Reshaping a nanobody against an HPr family phosphocarrier protein

A methionine, flexible and nonpolar, sits beside a leucine and an isoleucine on a helical face of our target, an HPr family phosphocarrier protein from Lachnospiraceae. The binder is a nanobody directed at this face. Every structure and every effect on binding described here is computed rather than measured.

Target sequence: MANKTITVKNALDTRQAALFVQTASKFKSDVKISINDKMVNAKSLMCIISLGLAEGIEATISAEGEDAEQAVNEVAAVIC

Starting nanobody: EVQLVESGGGLVQPGGSLRLSCTASGMSSDVYLIGWYRQAPGNQRELAATIDSDGSAYYADSVKGRFTISRDKNTVYLQMNSLKPEDTAVYYCHLLMLLSSGSFVDYWGQGTQVTVSS

This is the structural model for those sequences.
């Protein structure tokens, strides 16, 4: 289990949401992202789009699996 | 060269309907997402609806139940029912492609005006 909390640097448009999902999908771990206690699957494009990652919001990326630490670090880098 | 051809905008009374269409051509890769953003005067451009290659759709909360996005190959349609004055905006077709390099690139239509007024 790995966790990383970050502040969203720039609001994600659909292109950046797609990149986020593509990055998360590279890993075997289950990857999730949460905002205000709403947690969604980070590998689901429509979930990420509907979550509404806005500039300045705190988000927590979590992963569970054998590559979890790499997953949270790389996924976090897309949005901070 | 990628081209987006939009149609279907116009003036309509509250409660009315419009159907937008957007045809994408000239792509070297498959369409990843295609849909519509909208921008009302004085506001930022906002995603209204989009659809992926698998047919899964997203709708903004402000349009759920009233708008329906559908796709036939590289043409996407937005059926807008029960239109309200707050739906007044320029609607932009937006295409997102995944290139063979693994990079994403996006394209925007010229925009079509939708005006909902008595």
């Amino acid at each position: 289990m790995a966790n990383k909390t970050i502040t969203v640097k720039n609001a994600l448009d659909t292109r950046q949401a797609a990149l986020f999902v593509q990055t998360a999908s590279k890993f075997k771990s289950d990857v999730k992202i949460s905002i205000n206690d709403k947690m969604v699957n980070a590998k689901s494009l429509m979930c990420i789009i509907s979550l509404g990652l806005a500039e300045g919001i705190e988000a927590t990326i979590s992963a569970e699996g054998e590559d979890a630490e790499q997953a949270v670090n790389e996924v976090a880098a897309v949005i901070c | 060269e990628v081209q987006l051809v939009e149609s279907g905008g116009g003036l309509v009374q509250p409660g009315g309907s419009l159907r937008l269409s957007c045809t994408a051509s000239g792509m070297s890769s498959d369409v990843y997402l295609i849909g519509w953003y909208r921008q009302a005067p004085g506001n930022q451009r906002e995603l209204a609806a989009t659809i992926d290659s698998d047919g899964s759709a997203y709708y903004a909360d402000s349009v759920k139940g009233r708008f329906t996005i559908s796709r036939d190959k590289n043409t996407v349609y937005l059926q807008m029912n029960s239109l309200k004055p707050e739906d007044t905006a320029v609607y932009y077709c937006h295409l997102l492609m995944l290139l063979s390099s693994g990079s994403f690139v996006d394209y925007w239509g010229q925009g079509t005006q939708v005006t909902v007024s008595s």

Numbering is sequential along each chain, and all replacements are in the binder. At the start, the binder's CDR1 loop meets target Thr14, Ala18 and Leu45, while CDR2 covers target Met46, Ile49 and Ser50. CDR3 lies along target Arg15, Ala18, Leu19 and Gln22, and framework Tyr37 hydrogen bonds to target Thr14. This design is the current lead until a trial improves on it.

Provided p.Tyr58Ala is present, the binder's hold on the target is predicted to stay about the same. In CDR2, the tyrosine rests against target Ile49 and Ser50, and alanine keeps only the Ile49 contact. The ring therefore seems dispensable here, with a methyl group supplying enough nonpolar surface. The current lead keeps Tyr58.

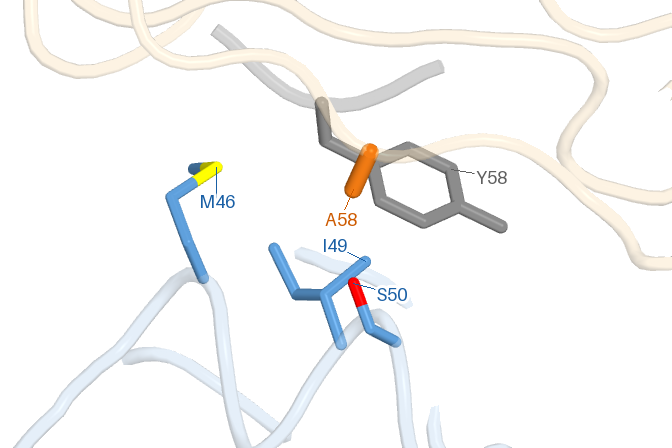
Replacement p.Tyr58Ala, with the old side chain in gray, the new one in orange, and target Met46, Ile49 and Ser50 in blue. These views use one predicted model apiece and draw its polar contacts as dashes; some don't hold up in repeat predictions, and the text doesn't count them.

Against the current lead, p.Tyr58Lys is predicted to make a far poorer binder. The variant cannot be placed reliably on the target. Since alanine is tolerated, losing the ring is an unlikely cause; more plausibly, a charged side chain is costly beside nonpolar target Ile49. The replacement is dropped.

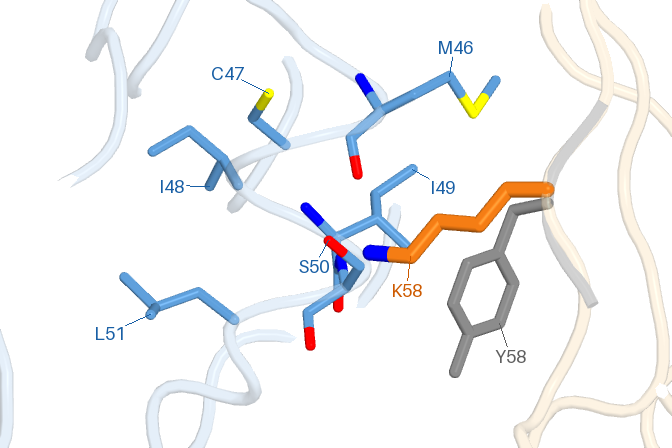
Replacement p.Tyr58Lys, overlaid on the earlier pose near target Met46, Ile49 and Ser50.

The complex bearing p.Tyr58Gly and p.Leu96Ile is modelled as far looser than with the current lead. No dependable arrangement emerges. Glycine removes the side chain facing target Ile49 and Ser50, while isoleucine moves a branch closer to the backbone where CDR3 meets target Arg15. Either could be responsible, and neither is kept.

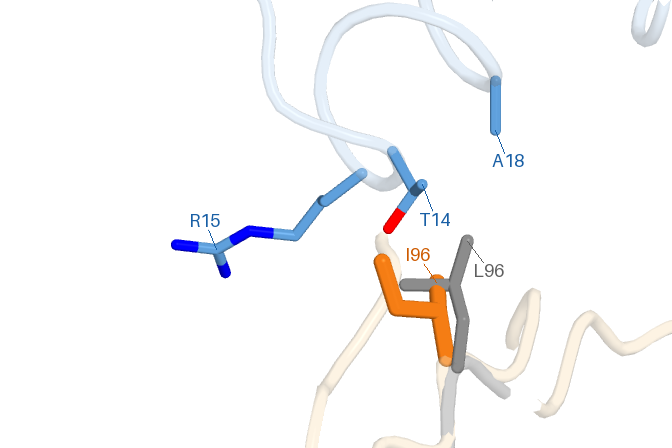
Replacement p.Leu96Ile, overlaid on the earlier pose near target Thr14, Arg15 and Ala18.

Given p.Leu33Gly, p.Tyr58Ile and p.Leu98Val, the nanobody is expected to bind much less readily. Its position on the target becomes uncertain. In the current lead, CDR1 Leu33 bridges target Thr14 and Leu45, so glycine may leave a cavity. However, the side chains facing target Ile49 and Gln22 change too, and the effects cannot be separated. All three are discarded.

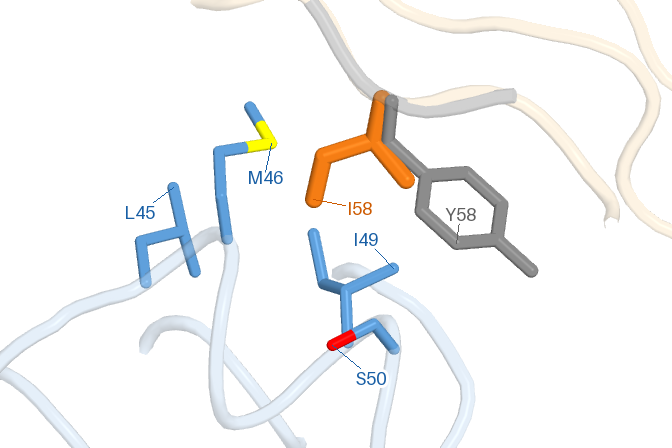
Replacement p.Tyr58Ile, overlaid on the earlier pose near target Leu45, Met46, Ile49 and Ser50.

With p.Asp106Thr, the modelled complex seems far more loosely bound. Binder Asp106, in CDR3, lies near target Asp13, and removing one of two neighboring negative charges would ordinarily relieve repulsion. Yet the variant finds no convincing placement, which the starting contacts do not explain. The binder keeps Asp106.

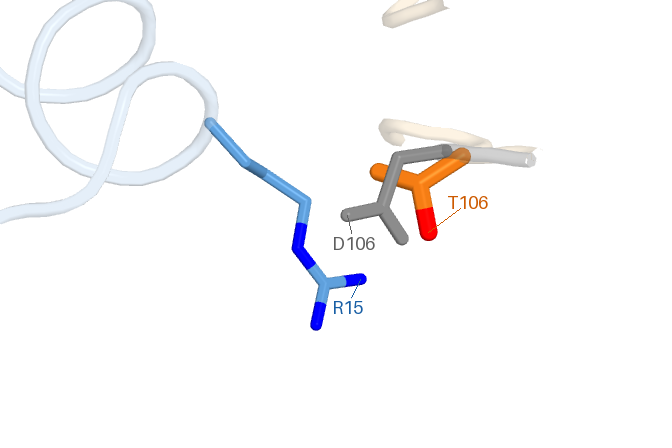
Replacement p.Asp106Thr, overlaid on the earlier pose near target Arg15.

For the binder carrying p.Leu98Ile, predicted association is disfavored relative to the current lead. This CDR3 leucine only grazes target Gln22, and the variant's contacts cannot be read with confidence. Branching next to the backbone may disturb the loop's shape. Leucine stays.

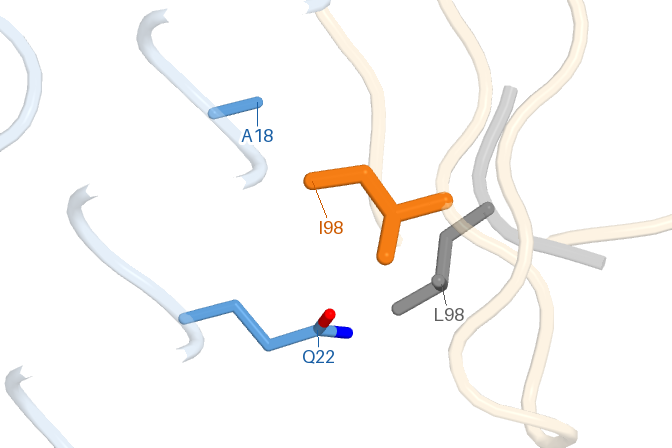
Replacement p.Leu98Ile, overlaid on the earlier pose near target Ala18 and Gln22.

Provided p.Tyr32Arg is present, the binder's hold is predicted to tighten. The CDR1 tyrosine lies against target Ala18 and Leu45, whereas arginine retains only Leu45, presumably through its hydrocarbon stem. Framework Leu47 also loses touch with target Thr14, so the contacts do not account for the gain. This variant becomes the current lead.

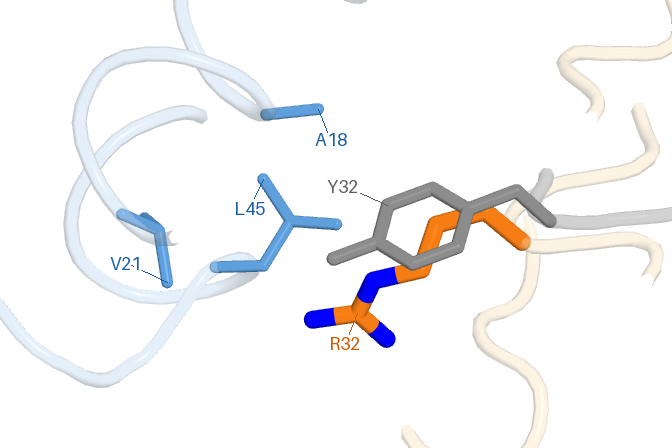
Replacement p.Tyr32Arg beside target Ala18, Val21 and Leu45.

Against the current lead, p.Leu33Ile with p.Thr50Ile is predicted to give a much poorer binder. No trustworthy complex results. Binder Leu33 sits against target Thr14 and Leu45, while Thr50 in CDR2 brushes target Met46 and Ile49. Two isoleucines may fit this space badly despite their suitably nonpolar chemistry. The pair is set aside.

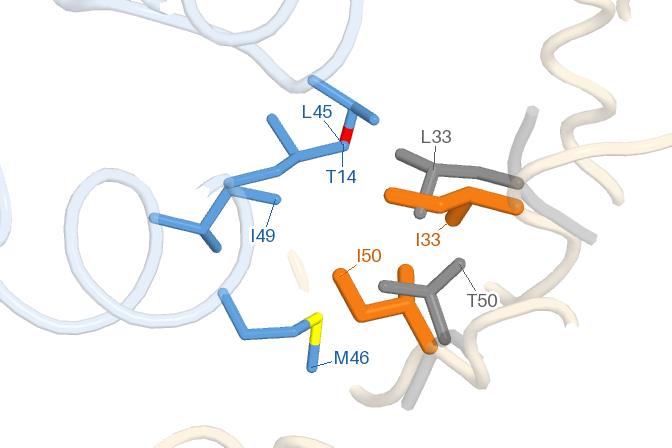
Replacements p.Leu33Ile and p.Thr50Ile beside target Thr14, Leu45, Met46 and Ile49.

The complex bearing p.Thr50Met is computed to be looser than with the current lead. Where threonine makes only glancing contact, methionine reaches target Thr14, Met46 and Ile49. More contact need not mean a better fit: the longer side chain may crowd its neighbors, as the isoleucine tried here might also do. The binder retains Thr50.

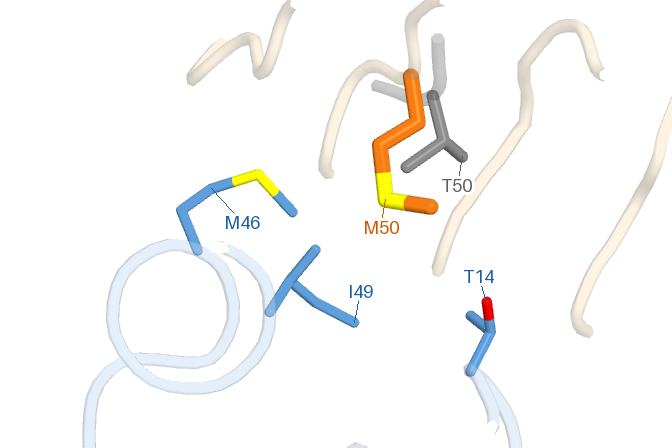
Replacement p.Thr50Met beside target Thr14, Met46 and Ile49.

Carrying p.Ser56Leu, the nanobody is expected to bind less readily. The CDR2 serine hardly reaches target Met46. Leucine settles against that methionine, but binder Arg32 loses its contact with target Leu45, suggesting that a local gain shifts the fit elsewhere. The current lead is unchanged.

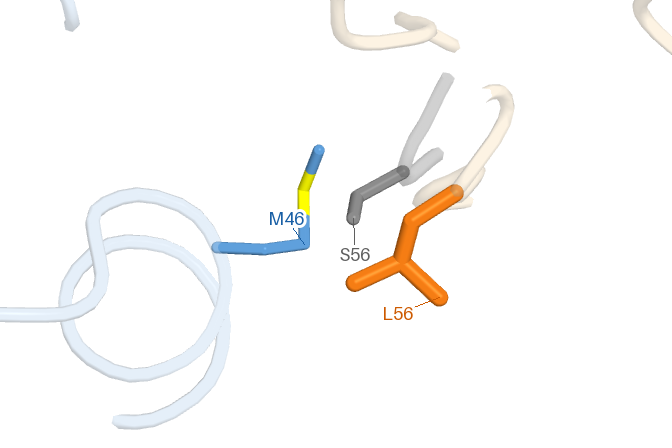
Replacement p.Ser56Leu beside target Met46.

With p.Ser28Thr and p.Ala57Ile, the modelled complex seems more tightly bound. Position 28 in CDR1 has no lasting target contact with either side chain, and position 57 in CDR2 only skims target Met46 before and after. The contacts offer no explanation, though an effect on loop shape is possible. Both replacements enter the current lead.

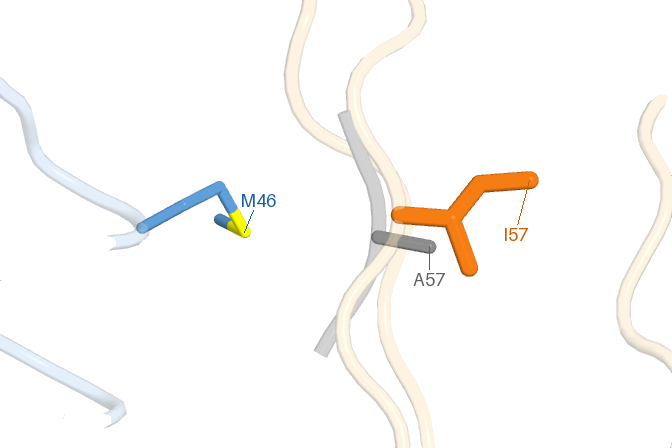
Replacement p.Ala57Ile beside target Met46.

For the binder carrying p.Leu96Tyr and p.Ser103Asp, predicted association is strongly disfavored relative to the current lead. In CDR3, Leu96 leans on target Arg15, while Ser103 has no regular partner. The variant adds a bulky ring and a negative charge, and without a reliable placement we cannot tell which matters. The pair is not adopted in this trial.

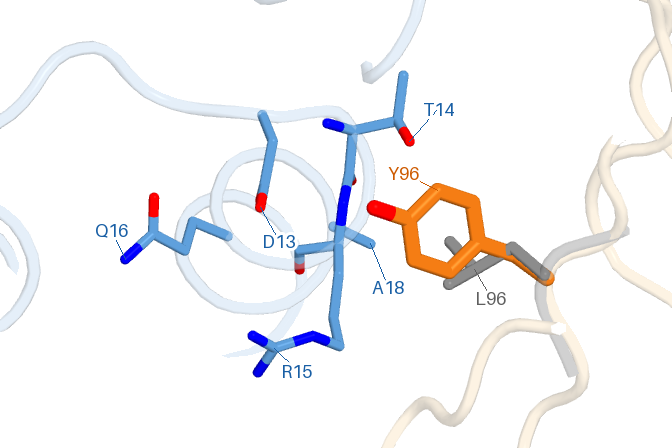
Replacement p.Leu96Tyr, overlaid on the earlier pose near target Asp13, Thr14, Arg15 and Ala18.

Provided p.Leu33Arg and p.Asp52Phe are present, the binder's hold is predicted to loosen greatly. The binding geometry is unresolved. Arginine brings charge to where leucine meets target Thr14 and Leu45, and phenylalanine adds bulk where the CDR2 aspartate already touches target Met46. Either may disrupt the fit, and both are dropped.

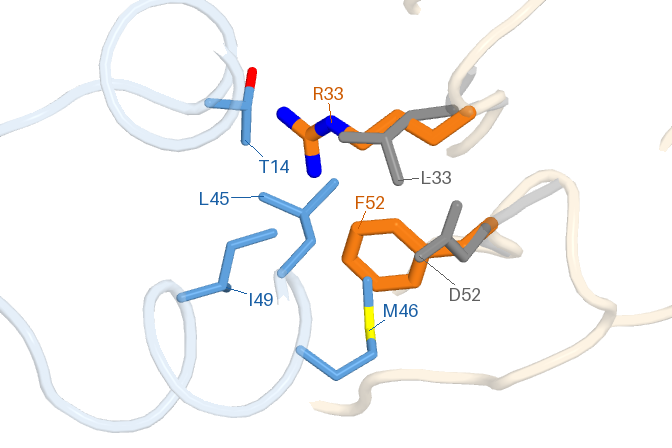
Replacements p.Leu33Arg and p.Asp52Phe beside target Thr14, Leu45, Met46 and Ile49.

Against the current lead, p.Leu96Tyr with p.Met97Leu is predicted to leave a far poorer binder. Again no clear placement emerges. Binder Met97 makes no persistent target contact, so one might suspect the ring replacing leucine beside target Arg15, but this trial does not isolate it. The current lead stands.

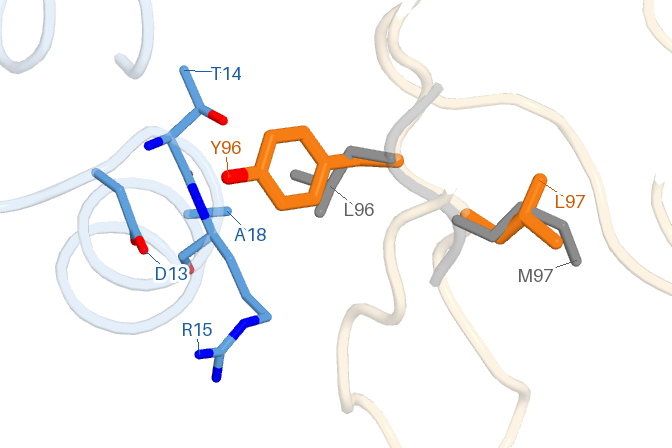
Replacements p.Leu96Tyr and p.Met97Leu, overlaid on the earlier pose near target Asp13, Thr14, Arg15 and Ala18.

The complex bearing p.His94Phe, p.Leu96Pro and p.Gly102His is modelled as much looser than with the current lead. Its new contacts are uncertain. In the unaltered CDR3, His94 grazes target Thr14, Leu96 meets target Arg15, and the Gly102 backbone hydrogen bonds to target Gln22. Adding proline and removing glycine both restrict the backbone, which may distort the loop. None is kept.

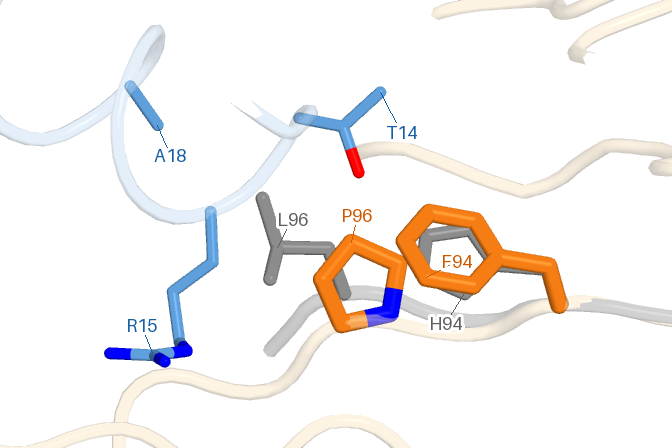
Replacements p.Leu96Pro and p.His94Phe, overlaid on the earlier pose near target Thr14, Arg15 and Ala18.

Given p.Ser56Lys, p.Leu96Tyr and p.Ser103Asp, the nanobody is expected to bind more readily. Binder Tyr96 gives up the leucine's contact with target Arg15, hydrogen bonds to the backbone of target Thr14, and nestles against target Thr14, Leu45 and Ile49. Tyrosine suits such a spot, offering a ring for the nonpolar surface and a hydroxyl for the backbone. Binder Asp103 now touches target Gln22, while binder Lys56, like the serine, only brushes target Met46.

The surrounding interface shifts as well. Binder Leu33 trades target Thr14 for Met46, framework Leu47 gains target Ile49, and binder Arg32 leaves target Leu45. Framework Tyr37 loses a hydrogen bond to target Thr14 and rests against it instead. The same replacements at 96 and 103 fare badly without Lys56, so the lysine makes the difference in this combination, although its slight contact does not reveal why. All three join the current lead.

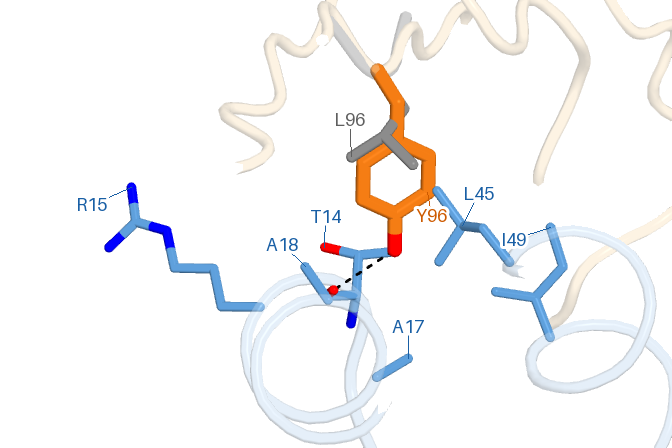
Replacement p.Leu96Tyr, with the old binder overlaid on the new pose, near target Thr14, Arg15, Leu45 and Ile49.

With p.Tyr58Gln, the modelled complex seems far more loosely bound. Binder Tyr58 by now lies against target Met46 and Ser50, and the glutamine variant has no dependable placement. Together with the lysine and alanine trials, this suggests that a long, flexible polar side chain is harder to accommodate here than a small nonpolar one. Tyrosine stays.

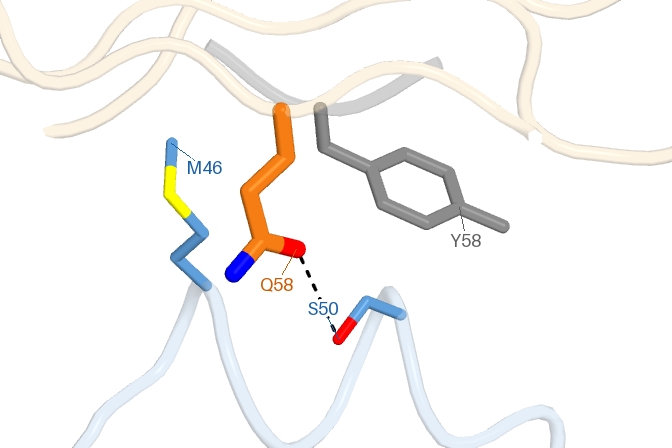
Replacement p.Tyr58Gln beside target Met46 and Ser50.

For the binder carrying p.Arg32Tyr, p.Ile51Thr and p.Met97Leu, predicted association is favored over the current lead. Binder Arg32 has no stable partner in the shifted interface, whereas the restored tyrosine reaches target Leu45. Position 51 in CDR2 still only skims target Met46, position 97 in CDR3 remains without steady contact, and binder Lys56 now settles against target Met46. The preferred residue at 32 may depend on how the binder sits, but no single replacement can take the credit. All three are carried forward.

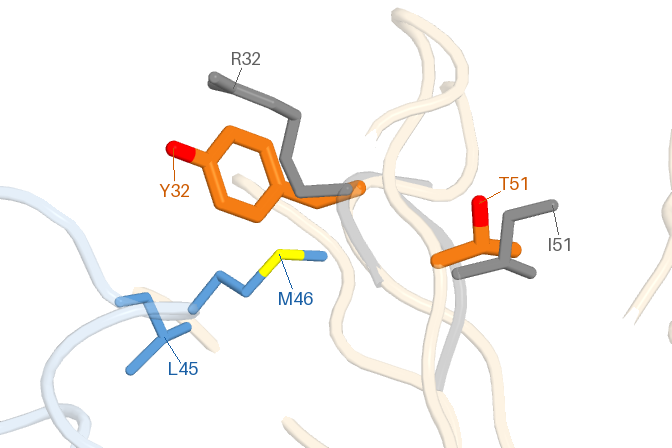
Replacements p.Arg32Tyr and p.Ile51Thr beside target Leu45 and Met46.

This design is the best overall, with a confidently modelled interface and predicted binding far better than at the start. It carries p.Ser28Thr, p.Ile51Thr, p.Ser56Lys, p.Ala57Ile, p.Leu96Tyr, p.Met97Leu and p.Ser103Asp.

Final nanobody: EVQLVESGGGLVQPGGSLRLSCTASGMTSDVYLIGWYRQAPGNQRELAATTDSDGKIYYADSVKGRFTISRDKNTVYLQMNSLKPEDTAVYYCHLYLLLSSGDFVDYWGQGTQVTVSS

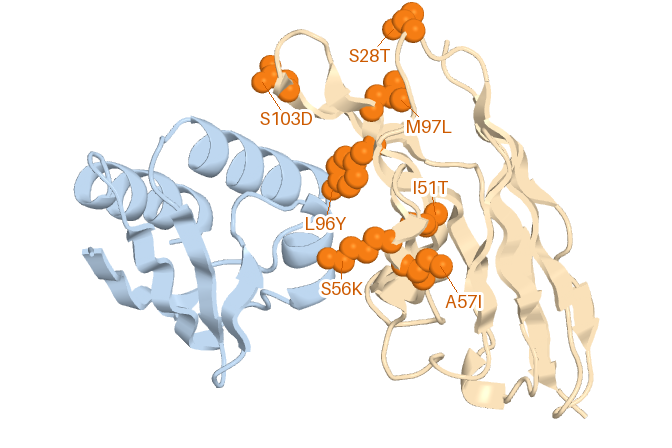
The whole final complex, with the target in pale blue, the binder in pale orange, and side chains that differ from the start as orange spheres.

The predictions favor a binder that covers the target's nonpolar Leu45, Met46 and Ile49 without crowding them. Binder Leu33, Thr50, Asp52, Lys56 and Tyr58 surround the methionine, while binder Tyr32 and Leu47 meet the leucine and isoleucine respectively. A tyrosine at binder position 96 links this patch to the backbone of target Thr14, although it is favored only in designs that also carry Lys56 and Asp103. Binder Tyr37, His94 and Trp108 enclose that threonine, and binder Asp106 hydrogen bonds to it. The aromatic binder Phe104 spans target Ala18, Val21, Gln22 and Leu45, and adds a backbone hydrogen bond to the glutamine.

The predictions also favor keeping the binder's compact threonine at 50, leucine at 98, aspartate at 106 and, less certainly, leucine at 33, which is only ever replaced alongside other residues. They disfavor lysine or glutamine at 58, methionine at 50 and leucine at 56. Extra nonpolar contact alone is not enough on this target, and each side chain is best judged together with its neighbors.